The target is the Rho-binding antiterminator from Crenobacter.

Target sequence: MAGENMARPLCCKNPVFQESTMSSTYRPVACDYYSELELTCLSRKRCAIHYHDDAGREFETLARITDLVTRDAQEFAVLDDGGEIRLDRLISVDGKRRADYGEE

Starting antibody Fv, with heavy (HC) and light (LC) chains each numbered sequentially: VH: QVQLVQSGAEVKKPGASVKVSCKASGYTFTDYLIHWVRQAPGQGLEWMGTIDLEGDYINYAQKFQGRVSMTRDTSTSTVYMELSSLRYEDTAVYYCARQDLIKTGGGQRRFRNGLDYWGQGTLVTVSS VL: QSVLTQPASVSGSPGQSITISCTGTSSDVRYLNFVSWYQQHPGKAPKLMIYEVSKRASGVSSRFSGSKSGNTASLTISGLQAEDEADYYCFSRGDGNTRVFGGGTKLTVL

Folding the sequences together gives this model.
Amino acid sequence: MAGENMARPLCCKNPVFQESTMSSTYRPVACDYYSELELTCLSRKRCAIHYHDDAGREFETLARITDLVTRDAQEFAVLDDGGEIRLDRLISVDGKRRADYGEE
Amino acid sequence: QVQLVQSGAEVKKPGASVKVSCKASGYTFTDYLIHWVRQAPGQGLEWMGTIDLEGDYINYAQKFQGRVSMTRDTSTSTVYMELSSLRYEDTAVYYCARQDLIKTGGGQRRFRNGLDYWGQGTLVTVSS
Amino acid sequence: QSVLTQPASVSGSPGQSITISCTGTSSDVRYLNFVSWYQQHPGKAPKLMIYEVSKRASGVSSRFSGSKSGNTASLTISGLQAEDEADYYCFSRGDGNTRVFGGGTKLTVL
Repeated sequence: MAGENMARPLCCKNPVFQESTMSSTYRPVACDYYSELELTCLSRKRCAIHYHDDAGREFETLARITDLVTRDAQEFAVLDDGGEIRLDRLISVDGKRRADYGEE
Repeated sequence: QVQLVQSGAEVKKPGASVKVSCKASGYTFTDYLIHWVRQAPGQGLEWMGTIDLEGDYINYAQKFQGRVSMTRDTSTSTVYMELSSLRYEDTAVYYCARQDLIKTGGGQRRFRNGLDYWGQGTLVTVSS
Repeated sequence: QSVLTQPASVSGSPGQSITISCTGTSSDVRYLNFVSWYQQHPGKAPKLMIYEVSKRASGVSSRFSGSKSGNTASLTISGLQAEDEADYYCFSRGDGNTRVFGGGTKLTVL
């Protein structure tokens, strides 16, 4: 479901009921990282976004995140050009590395 | 022909400010980022910050936060770097250098890795 | 506190090959996918030689090549010539939004 109809990010759901990693190849990003993305989205700040594509090729782009949406049990950052990056393909946003986030 | 032409050498006293200009020609000014890089005598290159010439992106090195200001004037294709509260160790050659932004099929502006054209450098000497 | 470590100097004889290393910390493995290399002759502005690890800049001799393994990027100059004597810098992303140059390497051609 795209846009603001989603009540919560996927990281807030009970992991026991979402145990299969084979269902989507998408693993929700850590809740504290999702919160950083929400702040970035609300700031409307244009920032450097480091990410990879399906083939593992890495890119750095300059964009605003305009929305965070959920579709088919996957989460995406919507960019100001209408493009999307699935959140698990983010390497860093505005210098905040996804790998640095999460409990334990 | 792509050119980045910088303002002339400056001599300043400690505590003063300096504003270095970088005038671009031979390309579409707003399609590129400008980096500022300095080099103290006998020393290596030091990155100071980056400014996007089309949008509202400015990224300063933490060392210079609060002392550096980068601005642009699209009508004259000129970028400015101002460094305040000058110290003796700010004596250096200051360079501007451009970086390509490539617009993808989706409209995203991707950094091309590389500073492909450089200004001639501006010597700023901080002396009492 | 240097993020990118280069040897202070390297030397070689005309016609030989030399390699200049640029080593980051273990956290720099991904950043080095964007590494670029610059040549600087005395009194001159730096010149882009290699970008995105291994791509040669326009007009740069095929004697210059780049590679990366783990957190180390390398610039290799084959068929060494006197005009290759210069300072060489690597440049990449660092932590946060920062960009960082290596400390520089003086190449002497003997």

All structures and outcomes here are predictions from a structural model, plausible but not verified by measurement.

## Round 1: LC F34→Y

Let's talk about LC F34→Y, in CDR-L1. It is predicted to hurt binding. The phenylalanine packs against target H50, E58 and F59. Tyrosine adds hydrogen bonds to H50 and the F59 backbone, but stops packing on F59, and LC R30 loses its salt bridge to target E58. The new bonds apparently do not repay those losses, so the starting design remains the current lead.

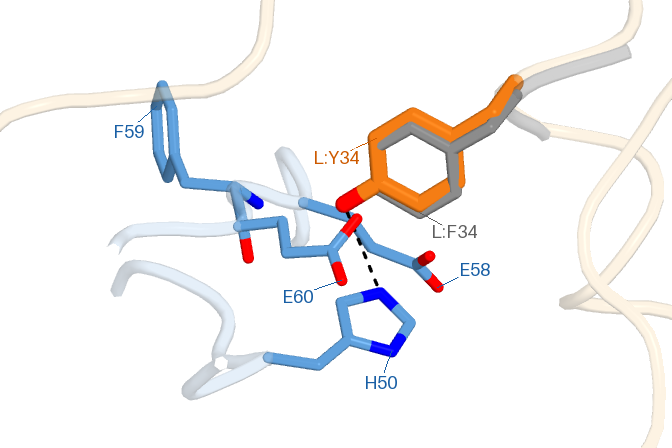
LC F34→Y beside target H50, E58, F59 and E60, with the old side chain gray, the new one orange and the target blue. Each close-up shows one of several predicted models, with close polar atoms joined by dashes; the text follows the consensus of the predictions, so the two can differ.

## Round 2: HC L33→M

With HC L33→M, in CDR-H1, affinity will probably decrease. Leucine only grazes target L62, and the more flexible methionine finds no steady contact. LC N97 also loses its hydrogen bond to the target G95 backbone, so the cost may be indirect. Leucine stays.

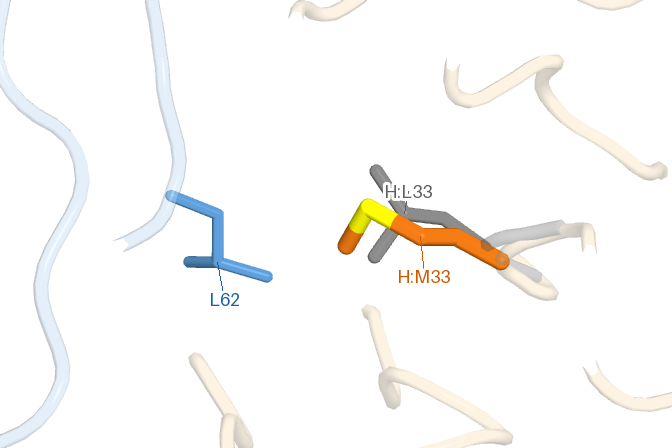
HC L33→M near target L62.

## Round 3: HC R110→W

Next is HC R110→W, in CDR-H3. Predicted call: essentially no effect on binding. Like arginine, tryptophan hydrogen-bonds to target Y51 and packs on F59, suggesting that positive charge is dispensable here. Neighboring HC Q108 and R109 lose hydrogen bonds, while LC N33 gains packing on target E58. Arginine is kept.

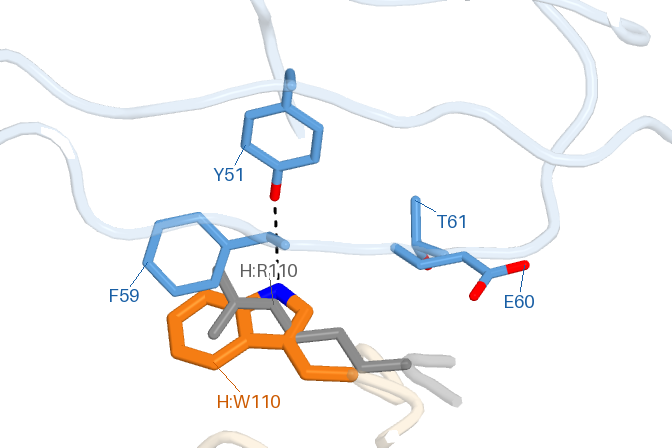
HC R110→W with target Y51, F59, E60 and T61.

## Round 4: HC F111→N

For HC F111→N, in CDR-H3, the predicted outcome is a large loss of affinity. The phenylalanine lies against target A48, E60, T61 and L62, and its backbone hydrogen-bonds to that of E60. With the small, polar asparagine, the model cannot place the antibody reliably. The ring probably anchors the loop against this target strand, and it stays.

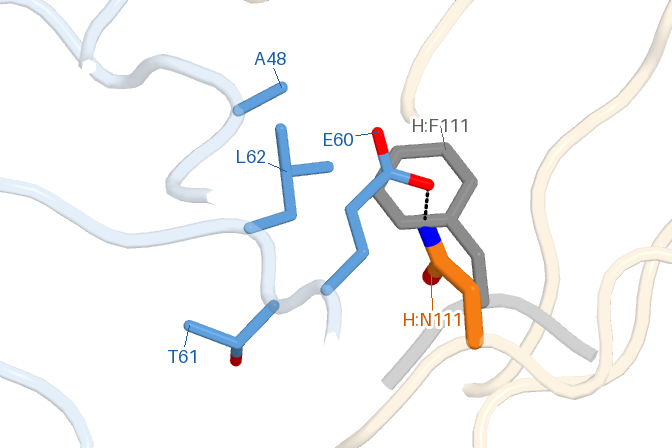
HC F111→N with target A48, E60, T61 and L62.

## Round 5: HC D52→E

Modelled binding after HC D52→E, in CDR-H2, is better than that of the current lead. Aspartate only packs on target L62. Glutamate keeps that contact, and also packs against target R46 and forms a salt bridge with it. The extra methylene seems to bring the same charge within reach of a partner. This design becomes the current lead.

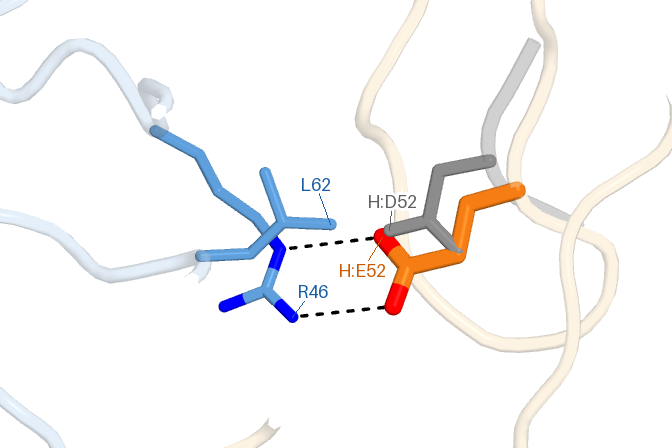
HC D52→E with target R46 and L62.

## Round 6: HC Y57→I

Let's talk about HC Y57→I, also in CDR-H2. It is expected to hurt binding badly. Tyrosine rests on target R46, C47 and L62, whereas the isoleucine variant has no dependable binding pose. A short, branched side chain probably cannot cover the same surface as a flat ring, hydrophobic though it is. Tyrosine stays.

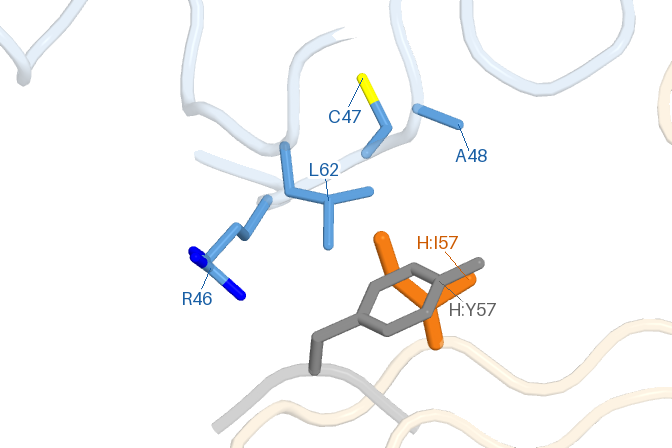
HC Y57→I with target R46, C47, A48 and L62.

## Round 7: HC F111→E

In the event of HC F111→E, affinity will probably fall sharply. The ring's packing on target E60, T61 and L62 gives way to an uncertain pose. Glutamate removes the aromatic surface and would bring a negative charge near E60, both plausible penalties. The change is dropped.

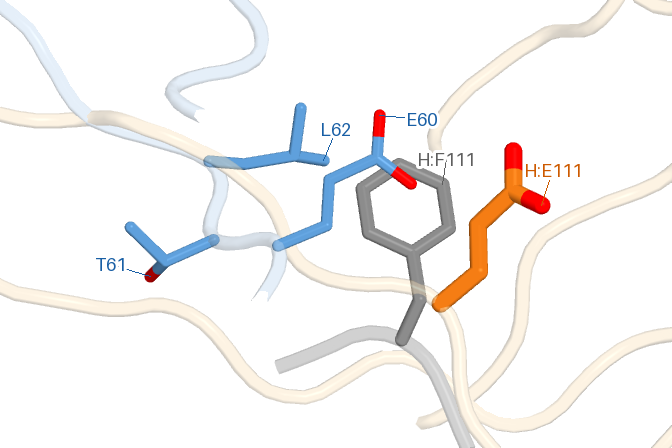
HC F111→E laid onto the earlier design's pose, with target E60, T61 and L62.

## Round 8: LC Y31→Q

Now for LC Y31→Q, in CDR-L1. Predicted call: binding is about the same. Tyrosine just brushes target R97, and glutamine makes no lasting contact, so there seems little to lose in this pose. New hydrogen bonds from LC S26 to target R97 and LC N97 to the target D94 backbone bring no clear benefit. Tyrosine is retained.

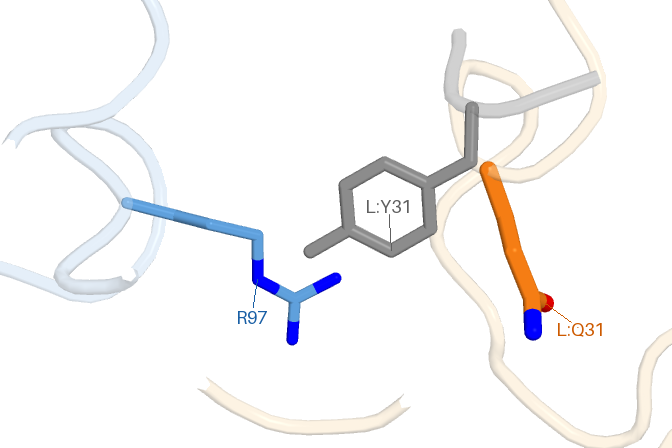
LC Y31→Q near target R97.

## Round 9: LC Y31→D

For LC Y31→D, the predicted outcome is no real change in affinity. The pose shifts, and a glancing contact with target R97 becomes one with E58. Gains elsewhere, including LC L32 packing on target I91, may offset losses such as the hydrogen bond from HC Q108 to target Y51. The current lead stands.

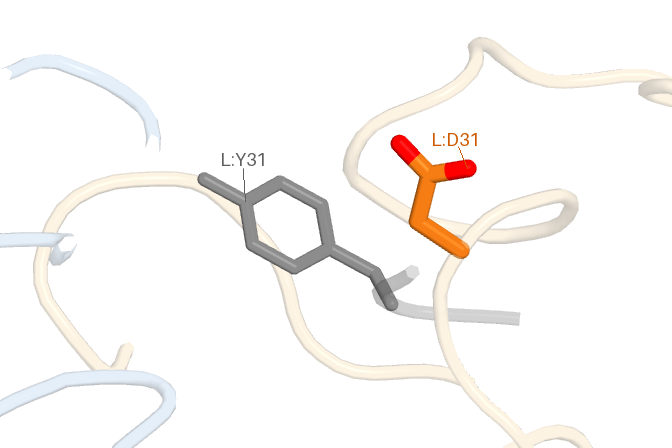
LC Y31→D, with the old binder laid onto the new pose and no target residue close enough to draw.

## Round 10: HC F111→H

Computed binding after HC F111→H is far worse than that of the current lead. Histidine offers a ring to set against target E60, T61 and L62, yet no convincing pose emerges. Since asparagine and glutamate fare similarly, the site seems to need a large, nonpolar side chain. Phenylalanine remains.

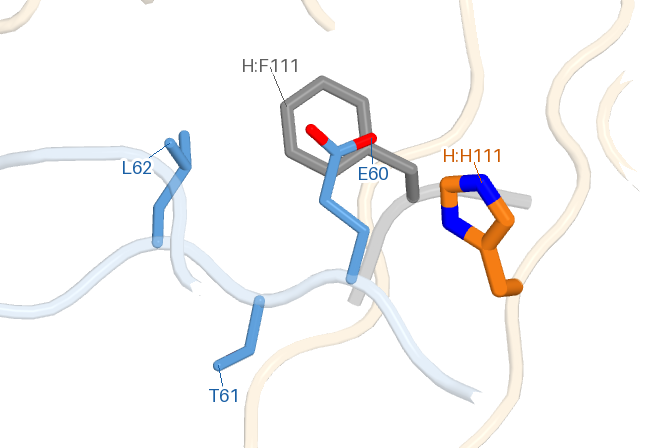
HC F111→H laid onto the earlier design's pose, with target E60, T61 and L62.

## Round 11: HC Y57→H

Let's talk about HC Y57→H. It is predicted to weaken binding greatly. Tyrosine's contacts with target R46, C47 and L62 again give way to an unresolved pose. Isoleucine offers hydrophobicity and histidine a smaller ring, but neither suffices, suggesting that tyrosine's breadth and reach matter. The change is set aside.

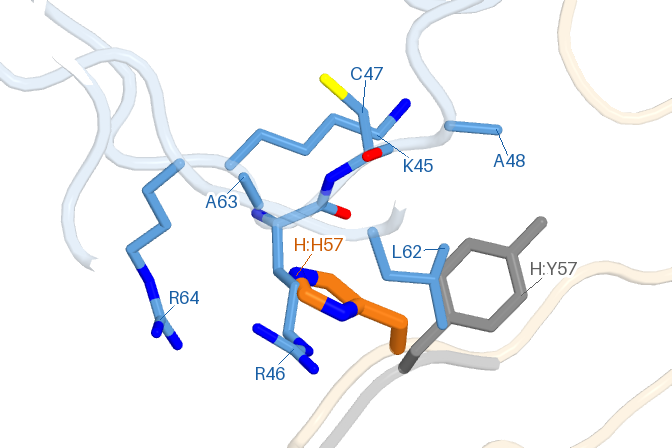
HC Y57→H laid onto the earlier design's pose, with target residues including R46, C47 and L62.

## Round 12: LC F34→Y

With LC F34→Y, now alongside HC E52, affinity will probably decrease. The tyrosine again hydrogen-bonds to target H50 and the F59 backbone, but trades packing on E58 and F59 for packing on E60. Both attempts lose the F59 packing, so the hydroxyl may push the ring out of its preferred seat. Phenylalanine is kept.

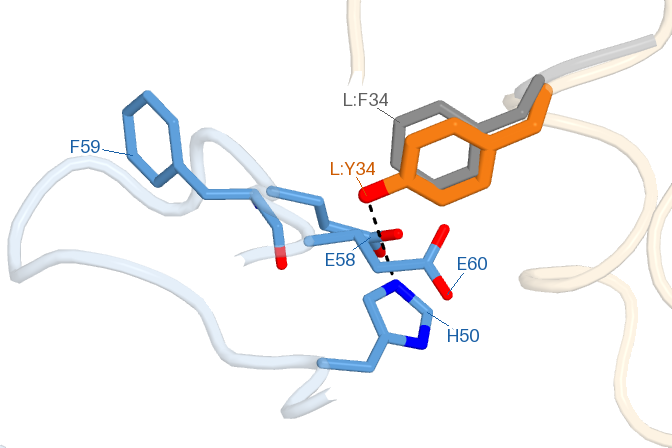
LC F34→Y with target H50, E58, F59 and E60.

## Round 13: LC L32→Y

Next comes LC L32→Y, in CDR-L1. Predicted call: enhanced binding. Leucine has no steady contact, while tyrosine reaches target I91 and R97. An aromatic ring suits both, since it can rest on an aliphatic side chain or along an arginine.

The heavy chain resettles too. HC L33, I102 and R110 gain packing on target L62, F59 and Y51, respectively, while HC L101 loses packing and HC Q108 and R109 lose hydrogen bonds. The benefit may therefore extend beyond the new ring. This design becomes the current lead.

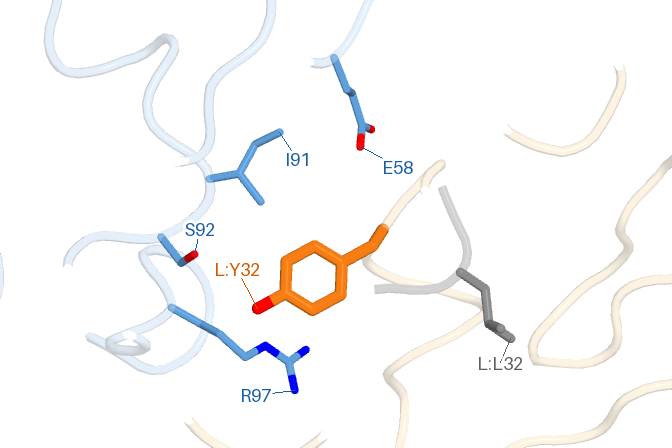
LC L32→Y, with the old binder laid onto the new pose, near target E58, I91, S92 and R97.

## Round 14: HC F111→E

For HC F111→E in this new background, the predicted outcome is a steep loss of affinity. The phenylalanine now packs only on target E60 and keeps their backbone hydrogen bond, yet replacing it still leaves no credible pose. Its few contacts may understate a role in shaping CDR-H3. It stays.

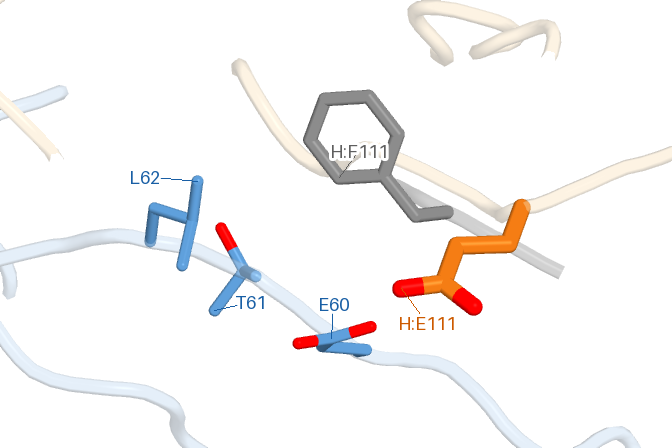
HC F111→E with target E60, T61 and L62.

## Round 15: LC Y32→G

Modelled binding after LC Y32→G is worse than that of the current lead. Glycine gives up the packing on target I91 and R97 and only skims H50 and E58. The heavy-chain packing gained in round 13 also disappears, supporting the idea that this ring helps seat the whole antibody. Tyrosine is kept.

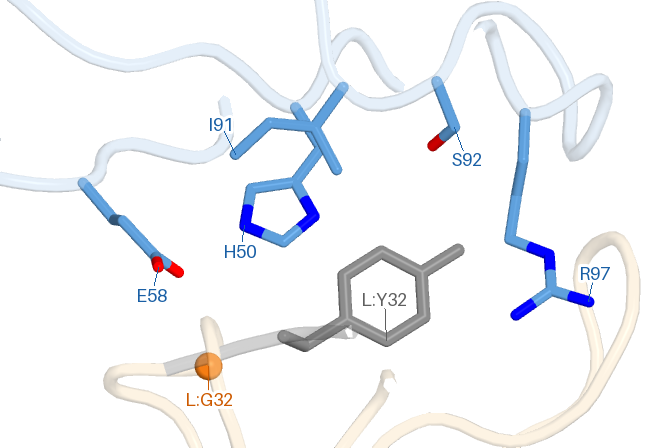
LC Y32→G with target H50, E58, I91, S92 and R97.

## Round 16: LC G96→R

Let's talk about LC G96→R, in CDR-L3. It is expected to leave binding about the same. Glycine lightly touches target G95. Arginine forms a salt bridge with target D94 but sits near the like-charged K45 and K96. Meanwhile, LC N97 swaps its hydrogen bonds to target D94 and G95 for contacts with A48 and E60. These effects plausibly cancel, and glycine stays.

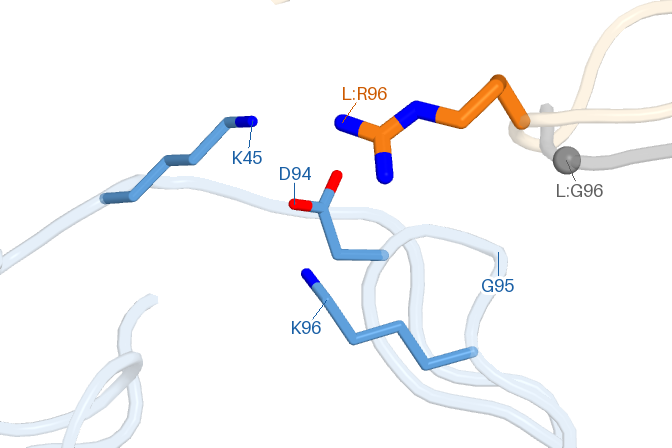
LC G96→R with target K45, D94, G95 and K96.

## Round 17: LC Y31→E

In the event of LC Y31→E, affinity will probably drop steeply. With LC Y32 beside it, Y31 now packs on target I91, R97 and A99 and hydrogen-bonds to the backbones of I91, R98 and A99. Glutamate loses all this, merely grazing target E58, and LC R93 loses its hydrogen bond to target H50. Glutamine and aspartate were probably tolerated earlier because Y31 was not yet engaged. The change is dropped.

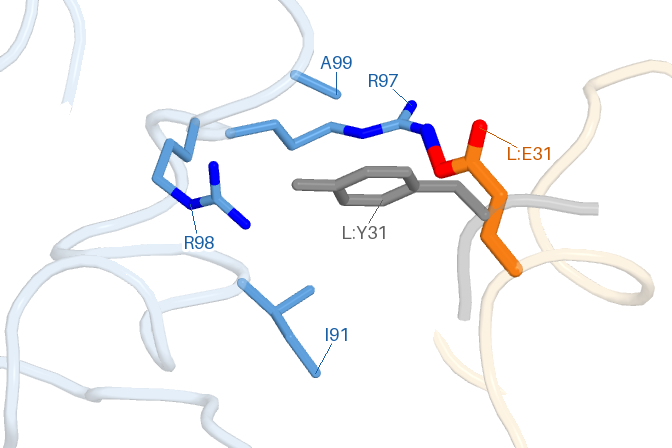
LC Y31→E with target I91, R97, R98 and A99.

## What the target wants

The best design is that of round 13, carrying HC D52→E and LC L32→Y. It is predicted to bind far better than the starting antibody, with moderate confidence in its interface.

Final sequence: VH: QVQLVQSGAEVKKPGASVKVSCKASGYTFTDYLIHWVRQAPGQGLEWMGTIELEGDYINYAQKFQGRVSMTRDTSTSTVYMELSSLRYEDTAVYYCARQDLIKTGGGQRRFRNGLDYWGQGTLVTVSS VL: QSVLTQPASVSGSPGQSITISCTGTSSDVRYYNFVSWYQQHPGKAPKLMIYEVSKRASGVSSRFSGSKSGNTASLTISGLQAEDEADYYCFSRGDGNTRVFGGGTKLTVL

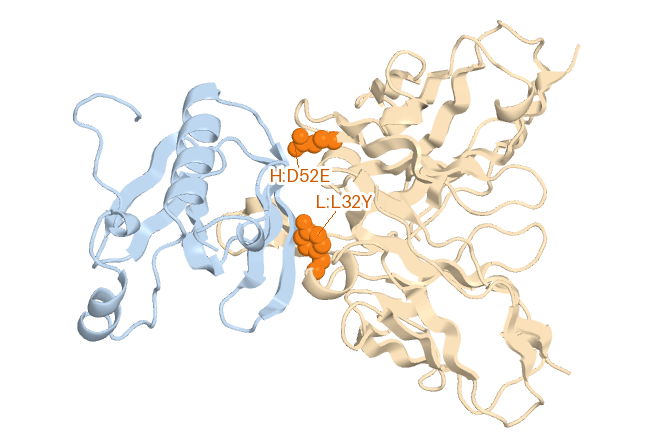
The final complex, with the target pale blue, the binder pale orange and the changed side chains as orange spheres.

The predictions favor aromatic side chains at the main contact points: HC F111 against the target strand around E60, HC Y57 over target R46, C47 and L62, and LC F34 on target H50, E58 and F59. They also favor paired tyrosines at LC 31 and 32 over target I91 and R97, and a glutamate at HC 52 long enough to reach target R46. HC 110 accepts arginine or tryptophan, both of which pack and donate a hydrogen bond.

They argue against smaller or more polar replacements at HC 57 and 111, methionine at HC 33, a hydroxyl on LC F34, and removing either LC tyrosine once the pair is engaged. Extra polar contacts appear worthwhile when existing packing survives and like charges are not brought together.